# Designing a minibinder for Haemonchus fatty-acid and retinol-binding protein 1

The target is fatty-acid and retinol-binding protein 1 from Haemonchus.

Target sequence: MAAIKEKSPELAAKVEQHYQMLMDKIKKLPPPAETFIMELWQTVRKTYTEAISGHKPTPDQLKAKGEQIISKYDALPESAKGDLEKNFPYITKMLKDKDLPAKLAALPLN

Starting binder: SRSNVKFTKKLVKFFIDEKEVRKNPLARSLYSDLKELIKLARDVADDDDDDADDKMKEILRAAFPYIFVLMLVGGVDDDDN

Structure prediction before any mutation:
Amino acid sequence: MAAIKEKSPELAAKVEQHYQMLMDKIKKLPPPAETFIMELWQTVRKTYTEAISGHKPTPDQLKAKGEQIISKYDALPESAKGDLEKNFPYITKMLKDKDLPAKLAALPLN
Amino acid sequence: SRSNVKFTKKLVKFFIDEKEVRKNPLARSLYSDLKELIKLARDVADDDDDDADDKMKEILRAAFPYIFVLMLVGGVDDDDN
């Protein structure tokens, strides 16, 4: 935040506001869907943070993460899958794509 | 280094459908802010500052919530089909 404030105080204020909007939006989801999205957020945020710090995941690690996320989605109650599909059809489409782990492994990380 | 900016741009292309973003005014605003953050990170990475790399990483960490939100809402605007 300090680096952003230094260059653009207006942008820094927007970033803080949009972060709070994201958290509020997730908290409004029904519990099984909320839990899944929070876990997804924590997983991808951690993976991204490590990657930009020089610890980029290998293709096999990305494939495994994709498989784990899809497995967790598939294990959700049908009502929670419906909640996710209603609210987030794009991410749900990706989670139903059985090639997603391979597509993640193919991301050009270098 | 700029490799982190390139990496972030590749994630944007993978997770965000620009055509769907353009259909929703909120998504367009978020996407504009995301592009501004990525540009700022690149500009900061080029500074003659011992902290340039750390500042670039800080900015990219702040950009990630935008990528996540646009992945969720860029395909889920209020248009019913």

All structures and effects on binding here are computed predictions, presumably reasonable guesses, and none has been measured.

## 1. p.Leu60Ser

The mutation p.Leu60Ser is expected to reduce affinity. Leu60, in the binder's helix 4, only grazes target Tyr48 and Ile52, and Ser60 gains a backbone hydrogen bond to Tyr48. Binder Phe68, however, loses contact with target Val44. A small polar side chain may support this hydrophobic region less well. The starting design remains the parent.

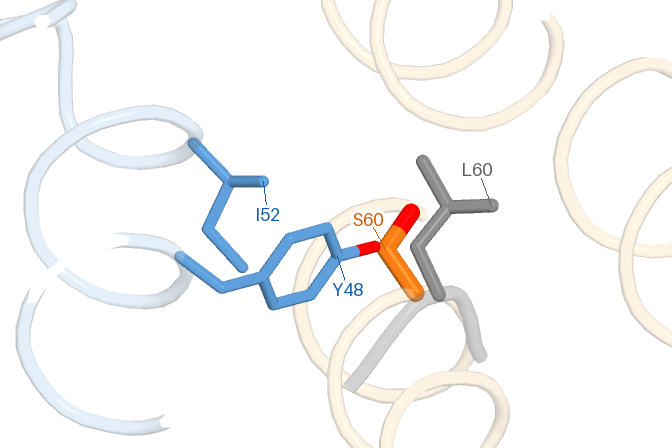
The p.Leu60Ser mutation beside target Tyr48 and Ile52, with the old side chain gray, the new one orange and target residues blue. The close-ups each come from a single predicted structure, whose polar contacts are dashed; some don't hold up in repeat predictions, and the text doesn't count them.

## 2. p.Leu40Ile/p.Ala62Gly

With p.Leu40Ile/p.Ala62Gly, predicted affinity is essentially unchanged. In binder helix 3, Leu40 rests against target Ile4 and Lys7, while isoleucine keeps only Lys7. Binder position 62 skims target Ile4 and Val15 as either alanine or glycine. These small packing losses seem tolerable, and the parent stays.

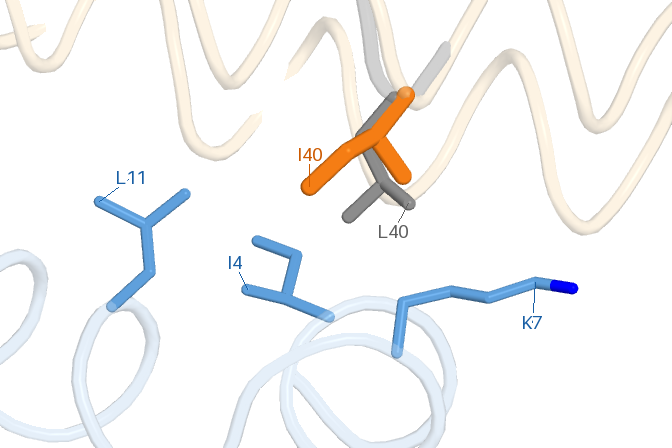
The p.Leu40Ile mutation with target Ile4, Lys7 and Leu11.

## 3. p.Phe14Tyr/p.Phe15Tyr

The modelled interaction gets stronger with p.Phe14Tyr/p.Phe15Tyr, which becomes the parent. In binder helix 1, Phe14 lies against target Leu100, Lys103, Leu104 and Leu107, of which Tyr14 retains only Leu107. Its neighbor at 15 trades target Met94 for Leu107 and keeps Leu104.

The thinner packing does not explain the gain. Added hydroxyls could suit a partly exposed edge, but neither mutation can be credited alone.

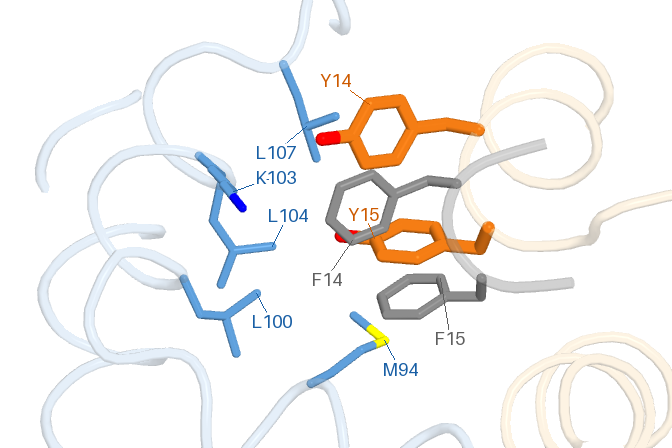
The p.Phe14Tyr/p.Phe15Tyr pair with target Met94, Leu100, Lys103, Leu104 and Leu107.

## 4. p.Asp33Leu

Predicted affinity is lower for p.Asp33Leu, so it is dropped. Asp33, in binder helix 3, forms a salt bridge with target Lys14 and touches Leu11. Leucine sits against target Lys14, Val15 and His18 but cannot pair charges, and binder Tyr66 loses its hydrogen bond to His18. The added nonpolar contact probably fails to repay those polar losses.

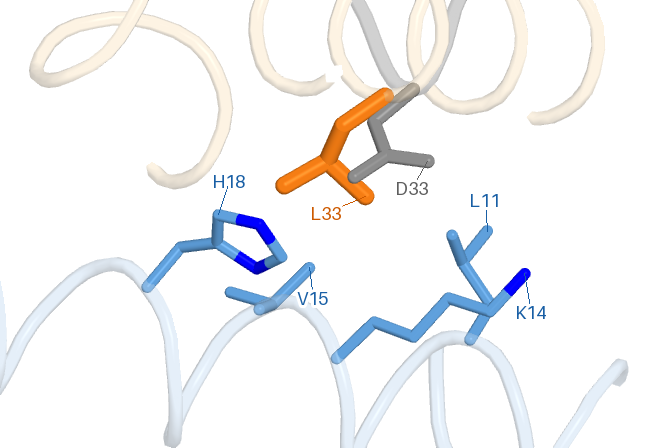
The p.Asp33Leu mutation with target Leu11, Lys14, Val15 and His18.

## 5. p.Val76Glu

For p.Val76Glu, the modelled interaction holds steady. In the binder loop after helix 4, valine brushes target Tyr90 and glutamate brushes Pro89. So peripheral a site can apparently accept a charge. The parent is retained.

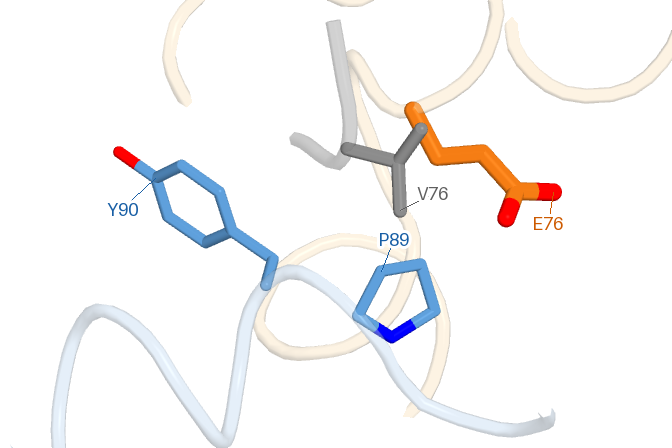
The p.Val76Glu mutation near target Pro89 and Tyr90.

## 6. p.Glu36Ile

The p.Glu36Ile variant is expected to leave affinity about the same and is not kept. Glu36, in binder helix 3, leans on target Leu11, which isoleucine hardly reaches. Making this residue hydrophobic thus brings no extra local packing, though binder Ile67 picks up target Tyr48 elsewhere.

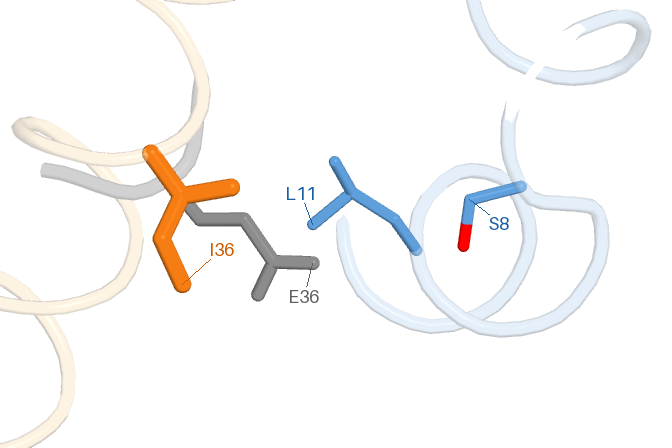
The p.Glu36Ile mutation near target Ser8 and Leu11.

## 7. p.Phe7Val

Predicted affinity hardly moves with p.Phe7Val. In binder helix 1, Phe7 spans target Tyr48, Ala51, Lys56 and Leu109. Valine gives up Tyr48 and Leu109 but adds Ile52, while binder Ile67 meets Tyr48. A smaller hydrophobic residue appears adequate here, though the parent keeps Phe7.

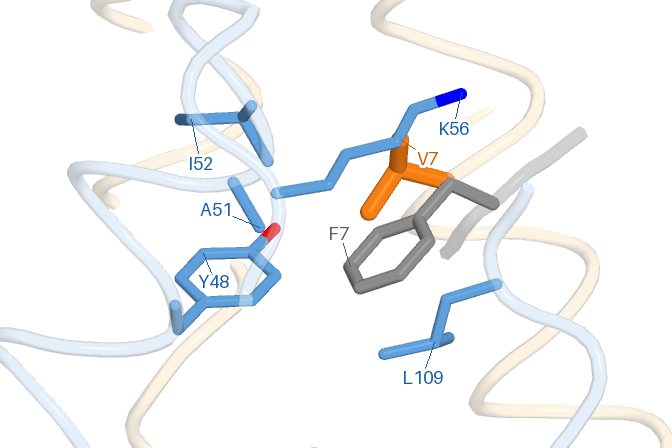
The p.Phe7Val mutation with target Tyr48, Ala51, Ile52, Lys56 and Leu109.

## 8. p.Leu30Phe/p.Glu36Pro

Together, p.Leu30Phe/p.Glu36Pro are predicted to destabilize the complex, and both are discarded. These binder helix 3 positions keep their target partners, His18 for residue 30 and Leu11 for residue 36, so lost contacts are not the explanation. Proline lacks the backbone NH a helix uses and may strain it, but the bulkier Phe30 could also be responsible.

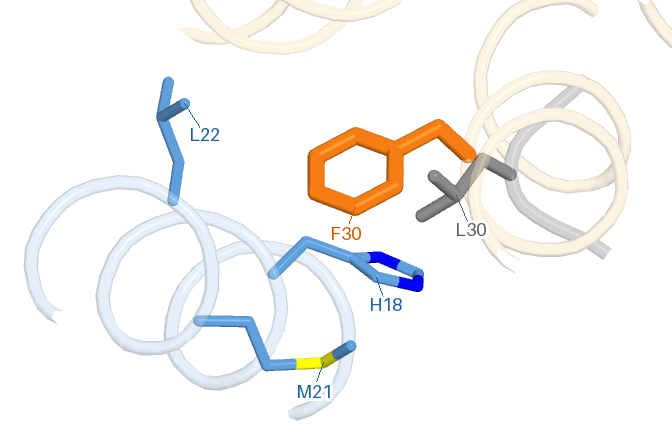
The p.Leu30Phe mutation with target His18, Met21 and Leu22.

## 9. p.Glu58Asp/p.Phe64Asp

The modelled interaction gets much weaker with p.Glu58Asp/p.Phe64Asp, and the parent stays. Both sites are in binder helix 4. Glu58 hydrogen-bonds to the backbone of target Met1, Ala2 and Ala3, whereas the shorter aspartate only grazes Met1.

Phe64 nestles among target Trp41, Val44, Arg45 and Tyr48. Asp64 gains a hydrogen bond to Trp41 and a salt bridge with Arg45 but loses Val44. Stripping water from a charge in this largely hydrophobic site is probably costly, although that cannot be separated from the loss at 58.

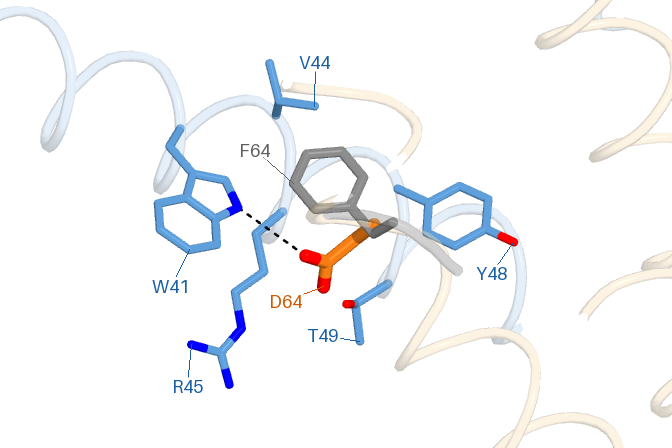
The p.Phe64Asp mutation with target Trp41, Val44, Arg45, Tyr48 and Thr49.

## 10. p.Asp47Ile/p.Lys57Asn

No clear change in affinity is predicted for p.Asp47Ile/p.Lys57Asn. Binder loop residue Asp47 gives up its salt bridge with target Lys7. In binder helix 4, Asn57 settles against target Ile52, which lysine only skims. Either the effects offset each other or both are minor, and neither mutation is kept.

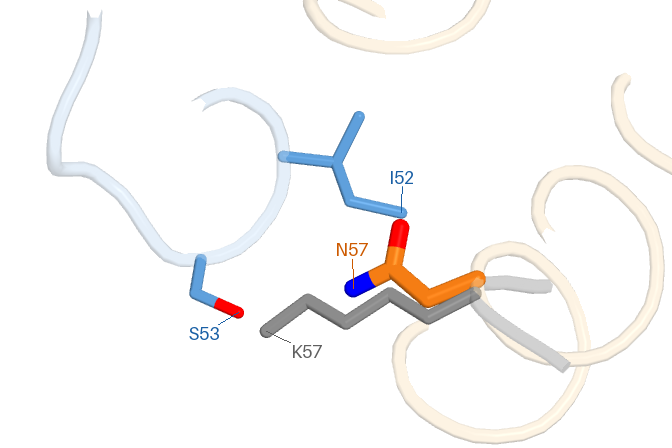
The p.Lys57Asn mutation near target Ile52 and Ser53.

## 11. p.Gly74Leu

The p.Gly74Leu mutation is expected to enhance affinity and joins the parent. Gly74, in the binder loop after helix 4, has no lasting target contact, but leucine lies against target Tyr90. Binder Tyr15 and Asp17 also gain backbone hydrogen bonds to Tyr90. The new side chain plausibly covers the aromatic ring and helps organize its surroundings.

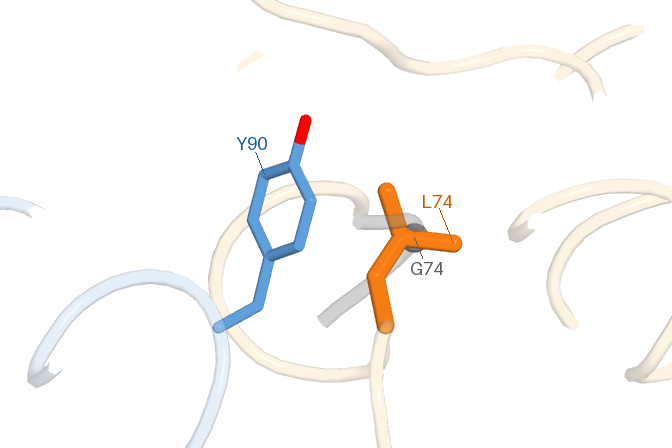
The p.Gly74Leu mutation beside target Tyr90.

## 12. p.Phe68Trp

With p.Phe68Trp, predicted affinity is lower, so Phe68 stays. From binder helix 4, it reaches into a hydrophobic pocket formed by target Leu22, Ile37, Leu40, Trp41, Val44 and Ile91. Tryptophan keeps these partners except Ile37, suggesting that its larger ring fits the pocket less well.

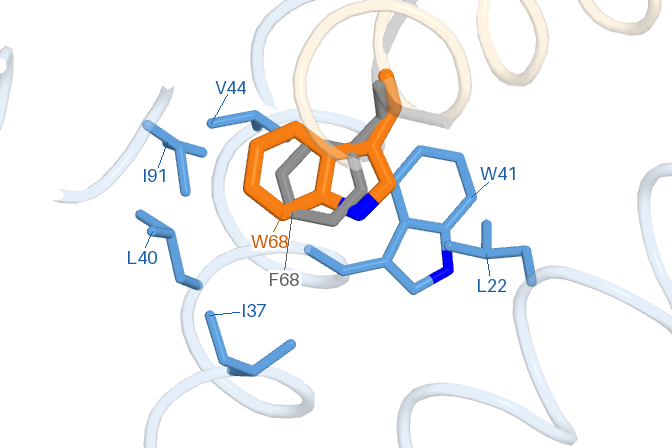
The p.Phe68Trp mutation among target Leu22, Ile37, Leu40, Trp41, Val44 and Ile91.

## 13. p.Leu26Arg

The p.Leu26Arg variant is predicted to leave the complex about as stable and is set aside. Leu26, in binder helix 3, rests on target Met21, while arginine makes only glancing contact. That hydrophobic touch seems to contribute little.

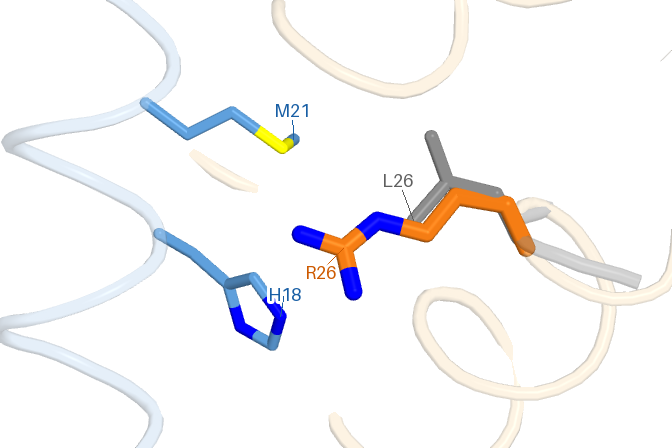
The p.Leu26Arg mutation near target His18 and Met21.

## 14. p.Val69Asp

Predicted affinity is higher with p.Val69Asp, making this the new parent. Val69, in binder helix 4, touches target Leu22. Aspartate preserves that contact and adds a hydrogen bond to target His18 and a salt bridge with Lys25. Binder Met71 also gains a backbone-to-backbone hydrogen bond with target Ile91.

Binder Leu26 and Leu30 lose their contacts with target Met21 and His18, respectively, but giving the carboxylate well-placed partners apparently outweighs this.

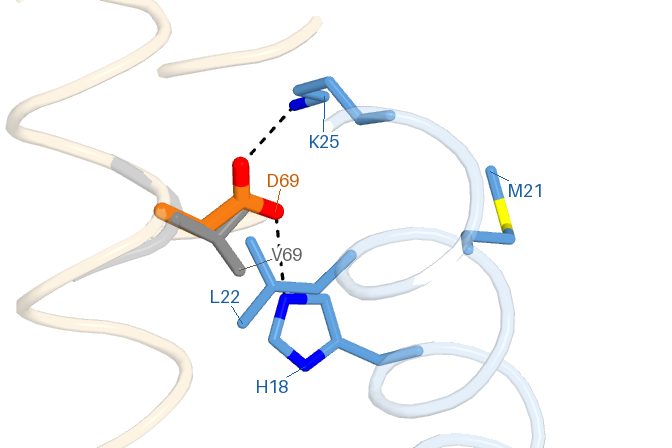
The p.Val69Asp mutation with target His18, Met21, Leu22 and Lys25.

## 15. p.Phe64Leu/p.Leu74Ile

The modelled interaction stays about as strong with p.Phe64Leu/p.Leu74Ile, which is not adopted. Binder Leu64 retains target Trp41, Val44, Arg45 and Tyr48. Binder Ile74 still meets target Tyr90, although binder Asp17 lets go of it. Both sites seem to need hydrophobic character more than one exact shape.

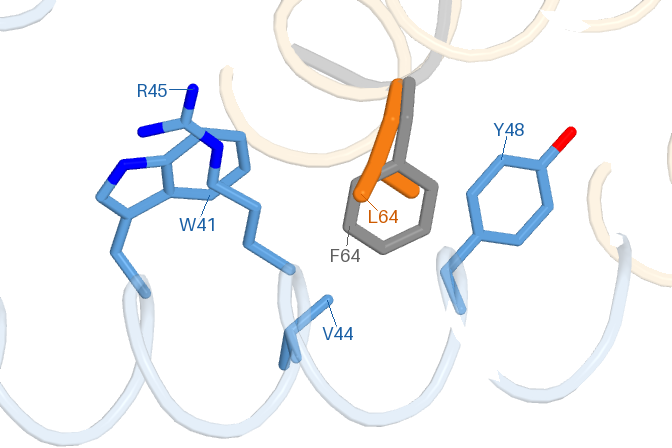
The p.Phe64Leu mutation with target Trp41, Val44, Arg45 and Tyr48.

## 16. p.Leu37Phe

For p.Leu37Phe, expected affinity is similar to the parent's, and Leu37 stays. Either side chain in binder helix 3 contacts target Ile4, Leu11 and Val15. Nearby, binder Ala62 gains Val15 as binder Tyr66 loses it, so the ring seems to redistribute packing without improving it.

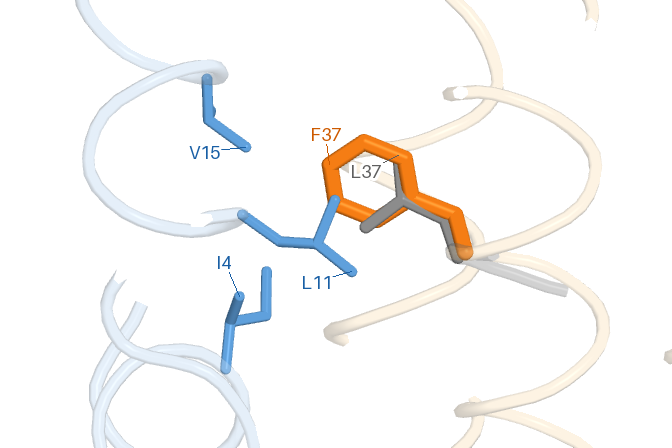
The p.Leu37Phe mutation with target Ile4, Leu11 and Val15.

## 17. p.Leu60Val

The p.Leu60Val mutation is predicted to be neutral for affinity, leaving the parent in place. Binder Leu60 now lies against target Tyr48, and valine adds Ile52 and a backbone hydrogen bond to Tyr48. Serine made that bond too, in an earlier parent, yet lowered predicted affinity. This suggests that a nonpolar side chain matters more here.

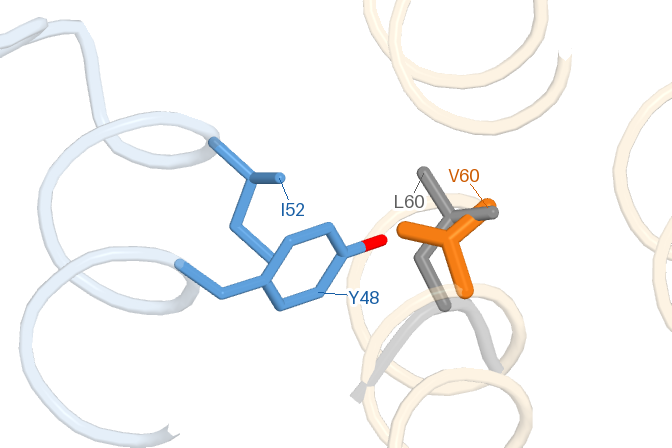
The p.Leu60Val mutation beside target Tyr48 and Ile52.

## 18. p.Tyr14Glu/p.Asp47Ile

With p.Tyr14Glu/p.Asp47Ile, predicted affinity is little changed, and neither is carried forward. In this parent, binder Tyr14 hydrogen-bonds to the backbone of target Lys103. Glutamate loses that bond but still touches target Leu107. Binder Ile47 again forfeits the salt bridge with target Lys7, which may be worth little in an exposed loop.

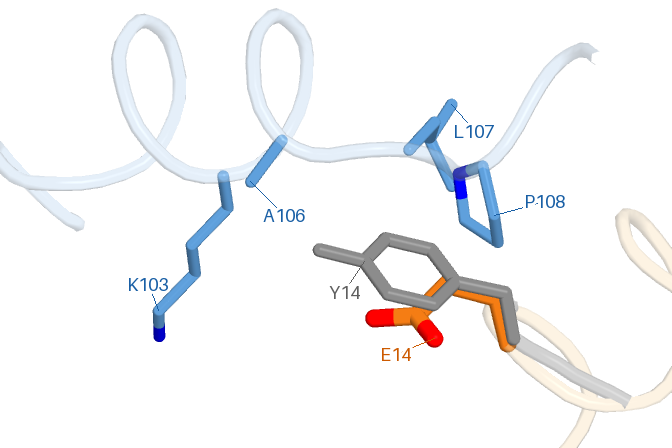
The p.Tyr14Glu mutation with target Lys103, Ala106, Leu107 and Pro108.

## 19. p.Tyr14Glu/p.Leu40Asn

The p.Tyr14Glu/p.Leu40Asn variant is expected to bind about as well as the parent, which stays. Binder Glu14 again keeps only target Leu107. Binder Asn40 swaps leucine's packing against target Ile4 and Lys7 for light contact with Lys7, Ser8 and Leu11. Both binder positions appear to tolerate polar residues.

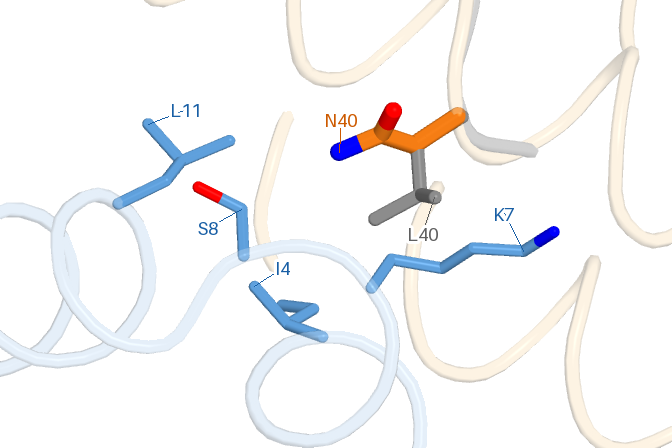
The p.Leu40Asn mutation with target Ile4, Lys7, Ser8 and Leu11.

## The final design and what the target favors

The best design is variant 14, carrying p.Phe14Tyr/p.Phe15Tyr/p.Val69Asp/p.Gly74Leu. Its predicted affinity is much higher than the starting binder's, and its interface is modelled with confidence.

Final binder: SRSNVKFTKKLVKYYIDEKEVRKNPLARSLYSDLKELIKLARDVADDDDDDADDKMKEILRAAFPYIFDLMLVLGVDDDDN

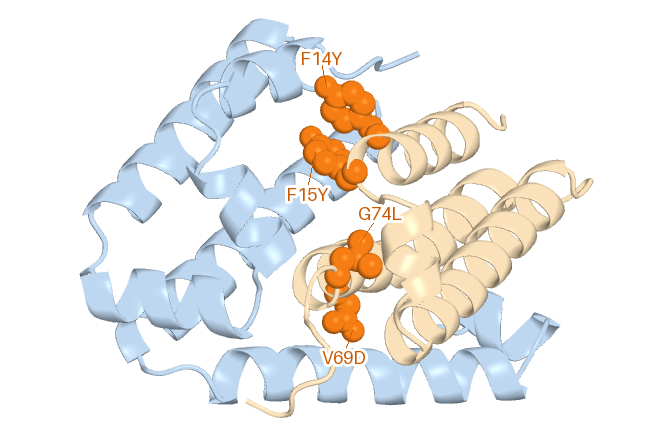
The final complex, with the target pale blue, the binder pale orange and side chains that differ from the start as orange spheres.

The predictions favor a hydrophobic face on binder helix 4. That means phenylalanine at 68 in the pocket around target Leu22, Ile37 and Trp41, phenylalanine or leucine at 64, and leucine or valine at 60 beside target Tyr48. Elsewhere on the binder, they favor leucine or isoleucine at 74 against target Tyr90, and accept leucine or phenylalanine at 37.

Acidic binder residues are favored where they have suitable partners: Asp69 with target His18 and Lys25, Asp33 with target Lys14, and probably Glu58 with the target's N-terminal backbone. Binder Tyr14 and Tyr15 are favored as a pair, though position 14 later accepts glutamate. Binder positions 7, 26, 40, 47 and 76 also look permissive.

The binder changes to avoid, by these predictions, are tryptophan at 68, serine at 60 and leucine at 33. The same goes for aspartates at both 58 and 64, and for Phe30 combined with Pro36, although in those pairs the individual costs remain unknown.